# Fitting a helical minibinder to the FKBP-type domain of trigger factor

An arginine sits in a loop of our target, just ahead of a phenylalanine and a short helix, placing a positive charge beside nonpolar side chains. The target is the FKBP-type prolyl isomerase domain of trigger factor from *Methylobacillus flagellatus*, and the binder is a 92-residue helical protein.

Target sequence: GDKINISLIAYIDDQEVERTDENGLDLIIGEGGRFPAFESELSGNKAGSNKVFEIAYPEDHKPEQLAGKTVRYDVTFNTVEQAKLP

Starting binder: MSARNRALVRFARDGMEFLREAEDDSELLDLIIATVVFLFENGFEVTSEQRERLSAILRPIPGEDSMSEEAFQRRKAALRAVLEDLEREGQQ

Predicted complex (target, then binder):
């Protein structure tokens, strides 16, 4: 999977529940696969772009505190690079 | 122990079980968000200190290979420490 660095803000009902700092966070796309809708939104984006999307978590989601919630993610893609694997 | 504190202890323990099984940073992000949601829904204040601790967990560290197993275990340990502190708070 590709390695990305993103800046992220997450909201539930317009209340901020998480925010990265200017250093963002690193993720590898396509290896976990646990929540395909989230990974799908992060795929195919260019570095420098911004994307706002909502994820409706299923009622059986774990951790259960997110089950049945709709989370709005505001994501800036800071870097996008393909991980090299042997 | 109050119902709110019992819920806090249960959340922290369930979170530590989830964390033990977690295999990637997206699962850690889910648990970080879940922690904030839990605190909000149960009437706990989410302090500036707690937000900083939670936000720092997935922050890249200069010089560290963020994709290494060692880095992943460091992030898990940091989140576990948050959950352990919450468990202790609920037991008081």
């Amino acid at each position: 999977g590709d390695k990305i660095n993103i800046s992220l803000i997450a909201y539930i009902d317009d209340q901020e529940v998480e925010r990265t700092d200017e250093n963002g966070l690193d993720l590898i796309i396509g290896e976990g696969g646990r929540f395909p809708a989230f990974e799908s939104e992060l795929s195919g984006n260019k570095a420098g772009s911004n994307k706002v999307f909502e994820i409706a978590y299923p009622e059986d989601h774990k951790p259960e505190q997110l089950a049945g919630k709709t989370v709005r993610y505001d994501v800036t893609f800071n870097t996008v690079e393909q991980a090299k694997l042997p | 122990m109050s119902a709110r504190n019992r819920a806090l202890v249960r959340f922290a323990r369930d979170g530590m079980e989830f964390l033990r099984e977690a295999e990637d940073d997206s699962e850690l992000l889910d648990l970080i968000i879940a922690t904030v949601v839990f605190l909000f829904e149960n009437g706990f204040e989410v302090t500036s200190e707690q937000r900083e601790r939670l936000s720092a967990i997935l922050r890249p560290i200069p010089g560290e290979d963020s994709m290494s197993e060692e880095a992943f275990q460091r992030r898990k340990a940091a989140l576990r420490a948050v959950l352990e502190d919450l468990e202790r708070e609920g037991q008081q």

All structures and outcomes here are model predictions, untested by experiment. Each mutant is made from the running best, initially the starting binder, and compared with it. Mutations always refer to binder residues.

## A34->Y

The predicted effect of A34->Y on binding is strongly negative. In binder helix 2, alanine rests against target P63 and Q65. Tyrosine hydrogen-bonds to target H61, but binder D30 loses its own bond there, and binder I33 leaves target V17 and L66. The ring probably crowds a close fit, and it is not kept.

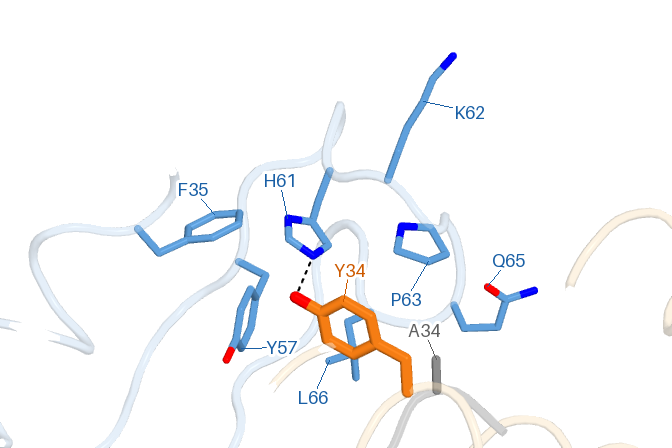
A34->Y near target H61, P63, Q65 and L66, with the old side chain gray, the new one orange and target residues blue. Here and below, any dashes link polar atoms that lie close in one sampled model; some don't hold up in repeat predictions, and the text doesn't count them.

## V37->K/S66->K

Under V37->K/S66->K, predicted affinity goes down sharply. Replacing the helix 2 valine puts a positive charge beside target K69, which loses its salt bridge to binder E41. In the binder loop, K66 lacks serine's hydrogen bond to target D26. Repulsion is a plausible cause, though either mutation could contribute, and both are dropped.

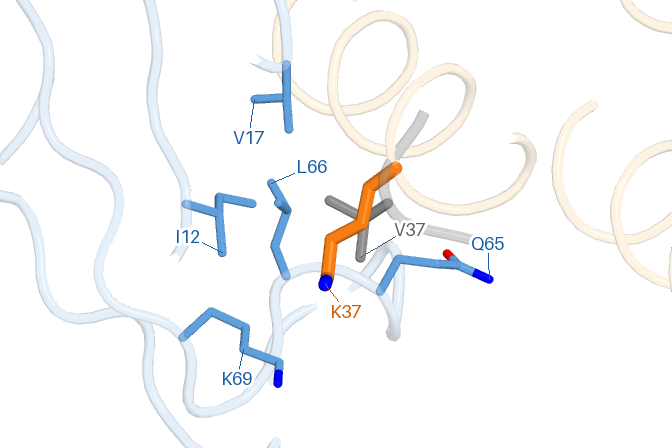
V37->K beside target I12, Q65 and K69.

## D25->E/D30->E

The D25->E/D30->E mutant, modelled with the target, seems no different as a binder. Both helix 2 positions keep their charge. Position 25 still only grazes the target, while E30 preserves the hydrogen bond to target H61 and the packing on L66. The running best is unchanged.

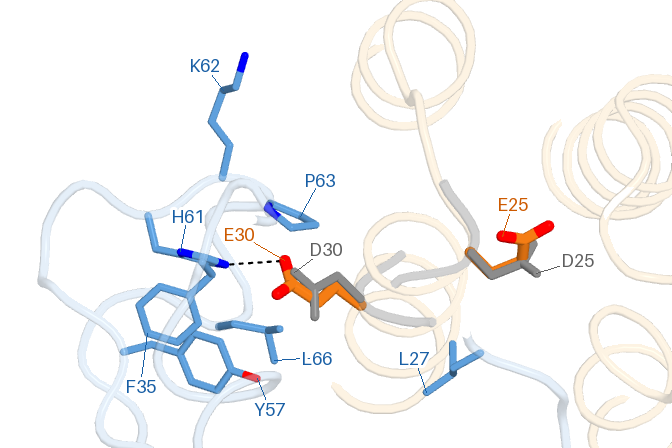
D25->E/D30->E with target L27, H61 and L66.

## D30->G

When you put D30->G into the binder, predicted affinity holds. Glycine gives up the bond to target H61 and most contact with L66, while binder E21 gains a salt bridge to target R34 and binder S26 meets target F38. The H61 bond appears dispensable, perhaps because other contacts compensate. With no gain, aspartate stays.

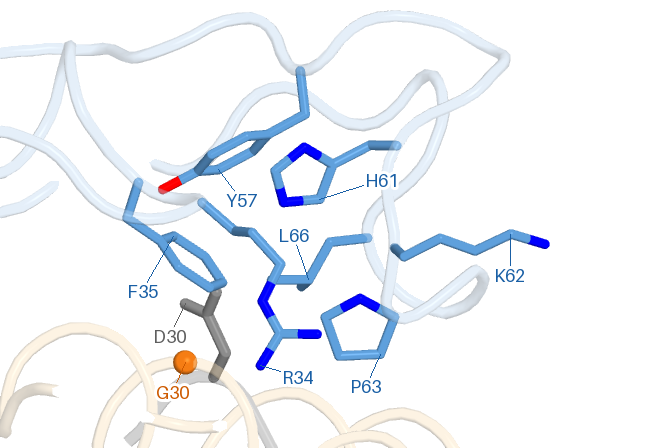
D30->G near target F35, H61, P63 and L66.

## F11->N/L29->K

The computed effect of F11->N/L29->K on binding is strongly negative. In helix 1, asparagine trades phenylalanine's packing on target Q65 for a hydrogen bond. In helix 2, lysine keeps leucine's contact with target F38 and bonds to Y73. Lost nonpolar surface, or the cost of stripping water from a charge among aromatic rings, may outweigh these bonds. Neither mutation is kept.

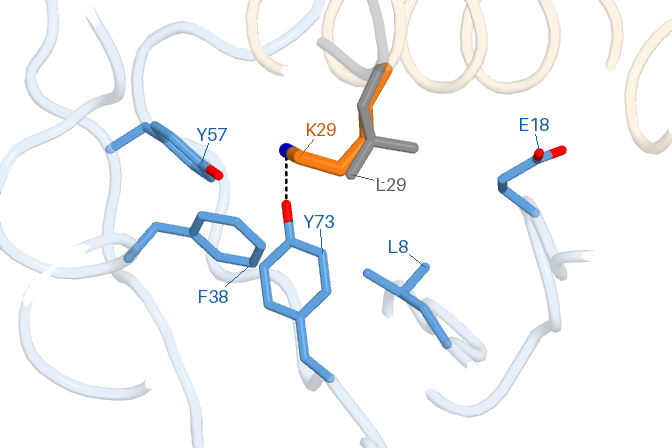
L29->K beside target F38 and Y73.

## V36->Y/L54->K

Under V36->Y/L54->K, predicted affinity goes down. The helix 2 tyrosine extends valine's contact with target V17 to E18, but binder I33 loses target V17 and L66. Position 54, in helix 3, goes from brushing target E18 to no lasting contact. The ring may displace its neighbour, or lysine may unsettle the binder's fold; the pair is discarded.

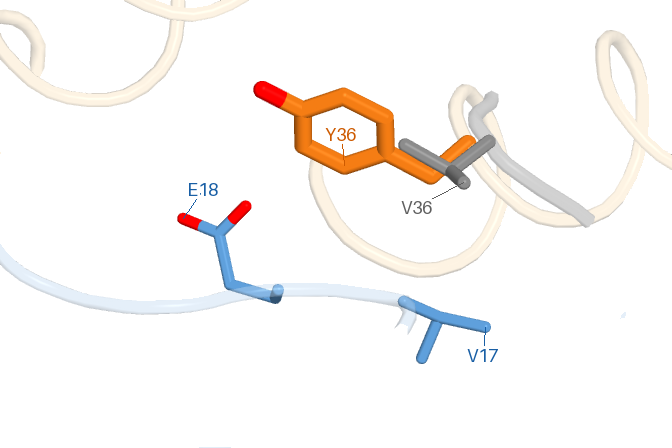
V36->Y with target V17 and E18.

## E27->D/F40->R

The modelled E27->D/F40->R mutant seems to bind about as well as the running best, which it does not replace. In helix 2, the shorter acid still forms a salt bridge with target R34. Arginine exchanges phenylalanine's packing on target Q15 and V17 for a hydrogen bond to the E16 backbone, suggesting that this spot accepts polar groups.

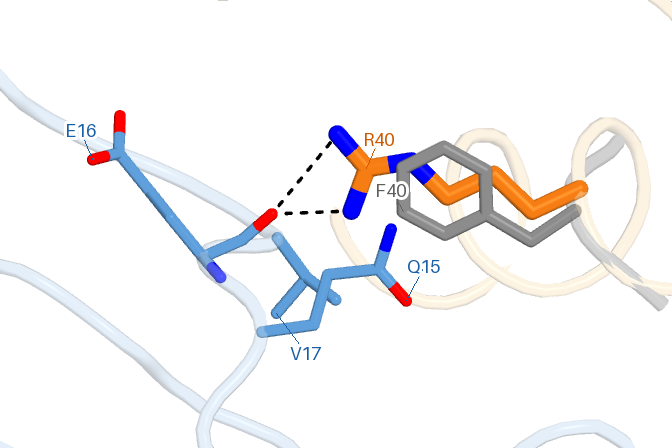
F40->R near target Q15, E16 and V17.

## D30->L/I32->A

With D30->L/I32->A in the binder, predicted affinity falls. Leucine packs against target F35 and L66 but cannot bond to H61, and alanine scarcely reaches target E18, where isoleucine rested. Since glycine was tolerated at position 30, leucine's bulk or the shrinking of position 32 is a likelier cause than the missing bond. Both are dropped.

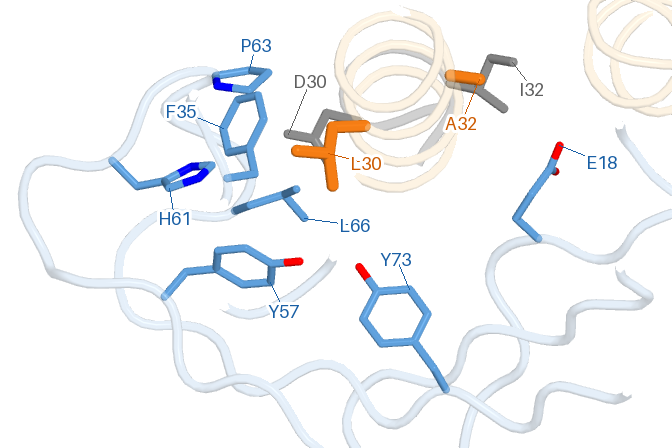
D30->L/I32->A with target E18, F35, H61 and L66.

## I32->Y

The predicted effect of I32->Y on binding is strongly negative. Tyrosine keeps the contact with target E18 and adds a hydrogen bond. However, binder D30 loses target H61 and L66, binder I33 loses target V17, and binder D14 nears the like-charged target E64. The ring seems to shift how helix 2 sits, so isoleucine remains.

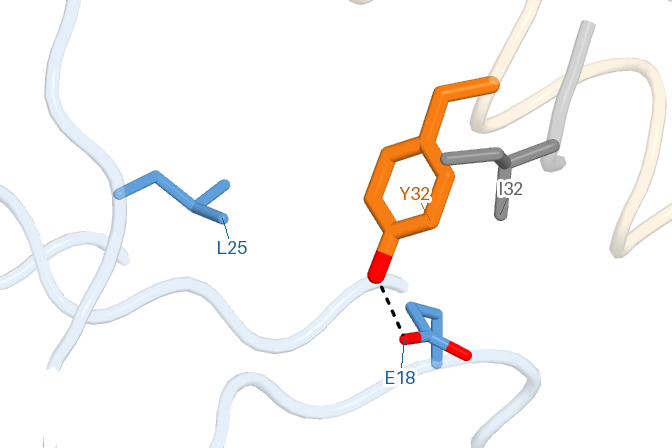
I32->Y beside target E18 and L25.

## F40->Q

Under F40->Q, predicted affinity holds steady. Glutamine gives up the packing on target Q15 and only skims V17. Together with the arginine mutant, this suggests that the ring at position 40 contributes little. The running best stands.

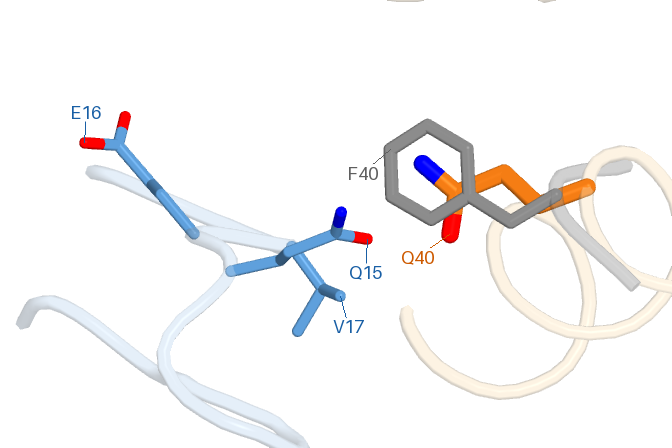
F40->Q with target Q15, E16 and V17.

## R51->W

The R51->W mutant, modelled with the target, seems a stronger binder and becomes the running best. In helix 3, arginine hardly reaches target E16 and V17, whereas tryptophan packs against V17. Covering this nonpolar strand residue probably explains the gain. Contacts also shift around target R34, which now packs against binder D24 in place of E27.

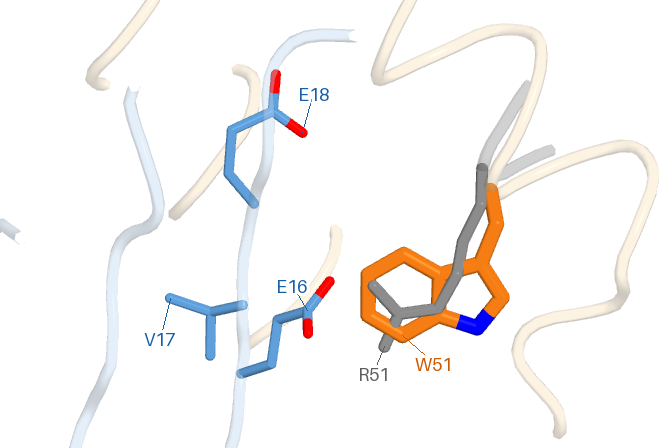
R51->W beside target E16, V17 and E18.

## D25->Q/M67->V

When you put D25->Q/M67->V into the binder, predicted affinity falls. In the running best, binder D25 now packs on target R34 and bonds to it backbone to backbone; glutamine bonds to the target D26 backbone instead. In the binder loop, methionine spans target D26, L27 and I28 and bonds through its backbone to R34, while valine keeps only I28. A looser hold on R34 may be responsible, and neither mutation is kept.

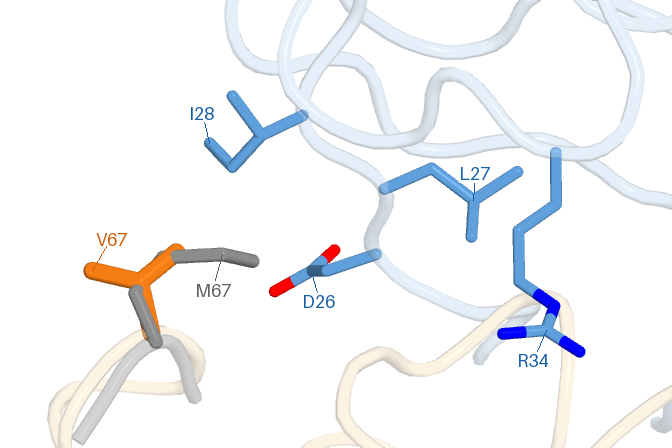
M67->V with target D26, L27, I28 and R34.

## D25->H/F72->L

The computed effect of D25->H/F72->L on binding is strongly negative. Histidine loses aspartate's contacts with target R34, and leucine in helix 4 loses phenylalanine's packing on the same arginine. Binder D24 lets go of it too. This again points to R34 without separating the mutations, and both are dropped.

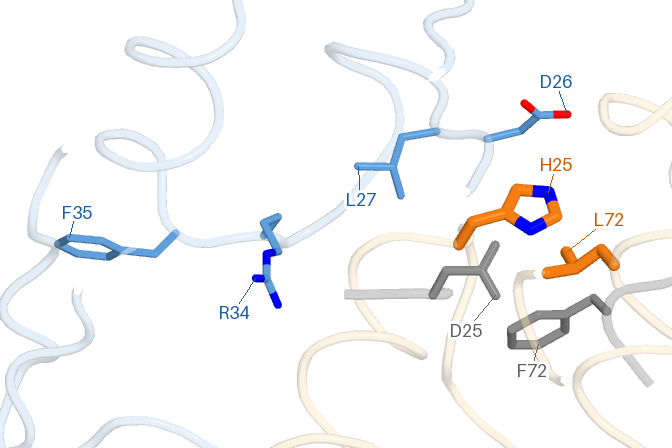
D25->H/F72->L near target D26, L27 and R34.

## F18->Y

Under F18->Y, predicted affinity is essentially unchanged. Either ring in helix 1 lies against target K62 and P63, and the added hydroxyl finds no target partner. The running best keeps phenylalanine.

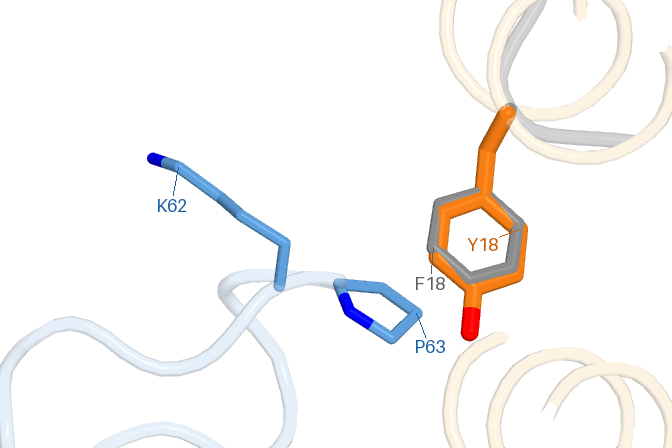
F18->Y with target K62 and P63.

## D30->I/A34->Q

The modelled D30->I/A34->Q mutant seems a much weaker binder and is set aside. Isoleucine trades aspartate's contacts with target H61, P63 and L66 for F35. Glutamine bonds to H61, as tyrosine did at position 34, and binder I33 again loses target V17. Crowding at position 34 would fit both mutants, although isoleucine may share the blame here.

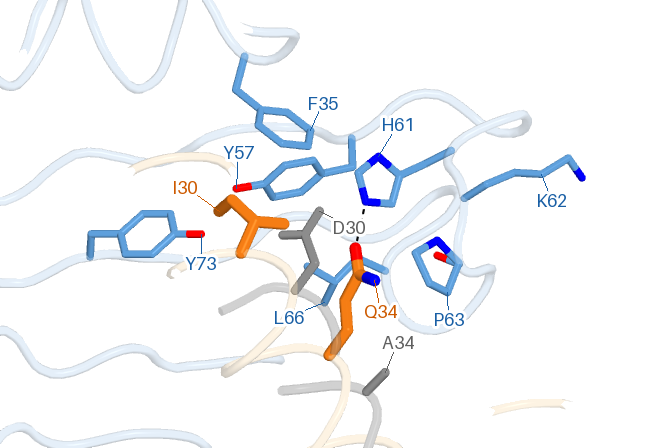
D30->I/A34->Q with target F35, H61, P63 and L66.

## P60->R

With P60->R in the binder, predicted affinity falls steeply. Arginine retains this loop position's packing on target N23 and D26 and adds a salt bridge to D26, while binder I32 loses target E18. These contacts hardly explain so large a drop. Proline, which is kept, may be holding the loop in shape.

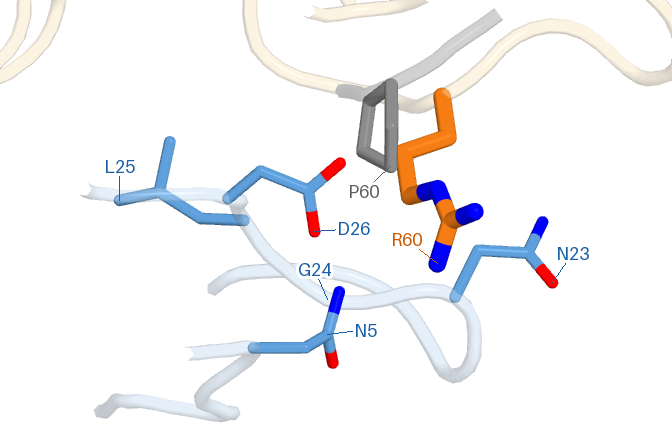
P60->R beside target N23 and D26.

## S26->Q/M67->N

The predicted effect of S26->Q/M67->N on binding is positive, and both mutations enter the running best. In helix 2, glutamine keeps serine's hydrogen bond to the target A37 backbone, adds a backbone bond with R34, and packs along F35, P36, A37 and F38. Binder D25 gains a salt bridge to target R34, and binder D30 a hydrogen bond to target Y57. Asparagine surrenders most of methionine's contacts, and binder S66 releases target D26. Glutamine's reach is a plausible source of the gain, but neither mutation is tested alone.

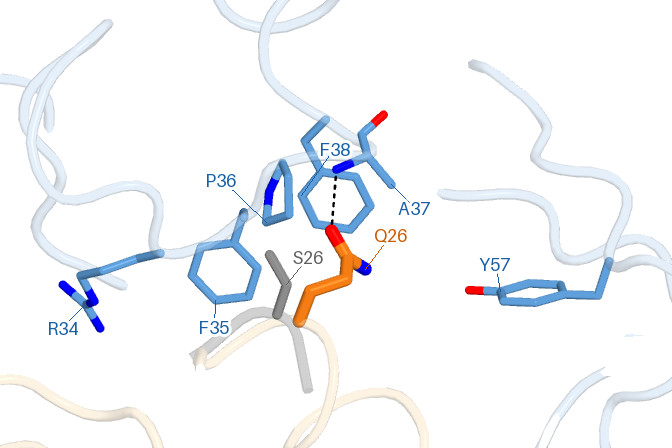
S26->Q with target R34, F35, P36, A37 and F38.

## What this target wants from a binder

The best design overall carries S26->Q/R51->W/M67->N and is predicted to bind far better than the starting binder, with a confidently modelled interface.

Final binder: MSARNRALVRFARDGMEFLREAEDDQELLDLIIATVVFLFENGFEVTSEQWERLSAILRPIPGEDSNSEEAFQRRKAALRAVLEDLEREGQQ

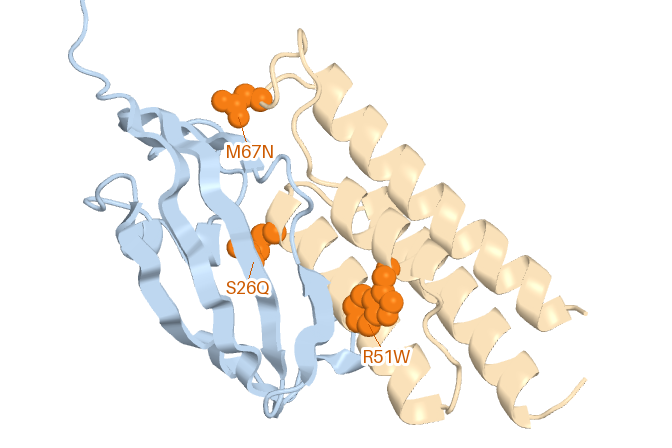
The final complex, with the target pale blue, the binder pale orange and side chains that differ from the start as orange spheres.

The predictions favor a closely fitted helix 2. Binder L29 lies against target F35 and F38, I32 against target E18, and I33 against target V17, L66 and Y73. Small A34 suits the approach to target P63 and Q65. From helix 3, a large aromatic at position 51 joins binder V36 in covering target V17.

Around target R34, the favored arrangement is an acid at binder position 25 and a glutamine at 26 that reaches along the adjoining helix. Elsewhere, binder E41 pairs with target K69, binder R59 pairs with target D21, and the loop prefers proline at 60. Binder position 40 tolerates polar residues, 18 accepts phenylalanine or tyrosine, and 30 accepts either acid or glycine.

The models argue against bulk at binder positions 32 and 34. Less certainly, because these mutations come in pairs, they disfavor lysine at 29 or 37, a ring at 36, branched nonpolar residues at 30, and loss of the phenylalanines at 11 and 72. A new hydrogen bond or salt bridge is no guarantee of better predicted binding, especially when it disturbs the packing around it.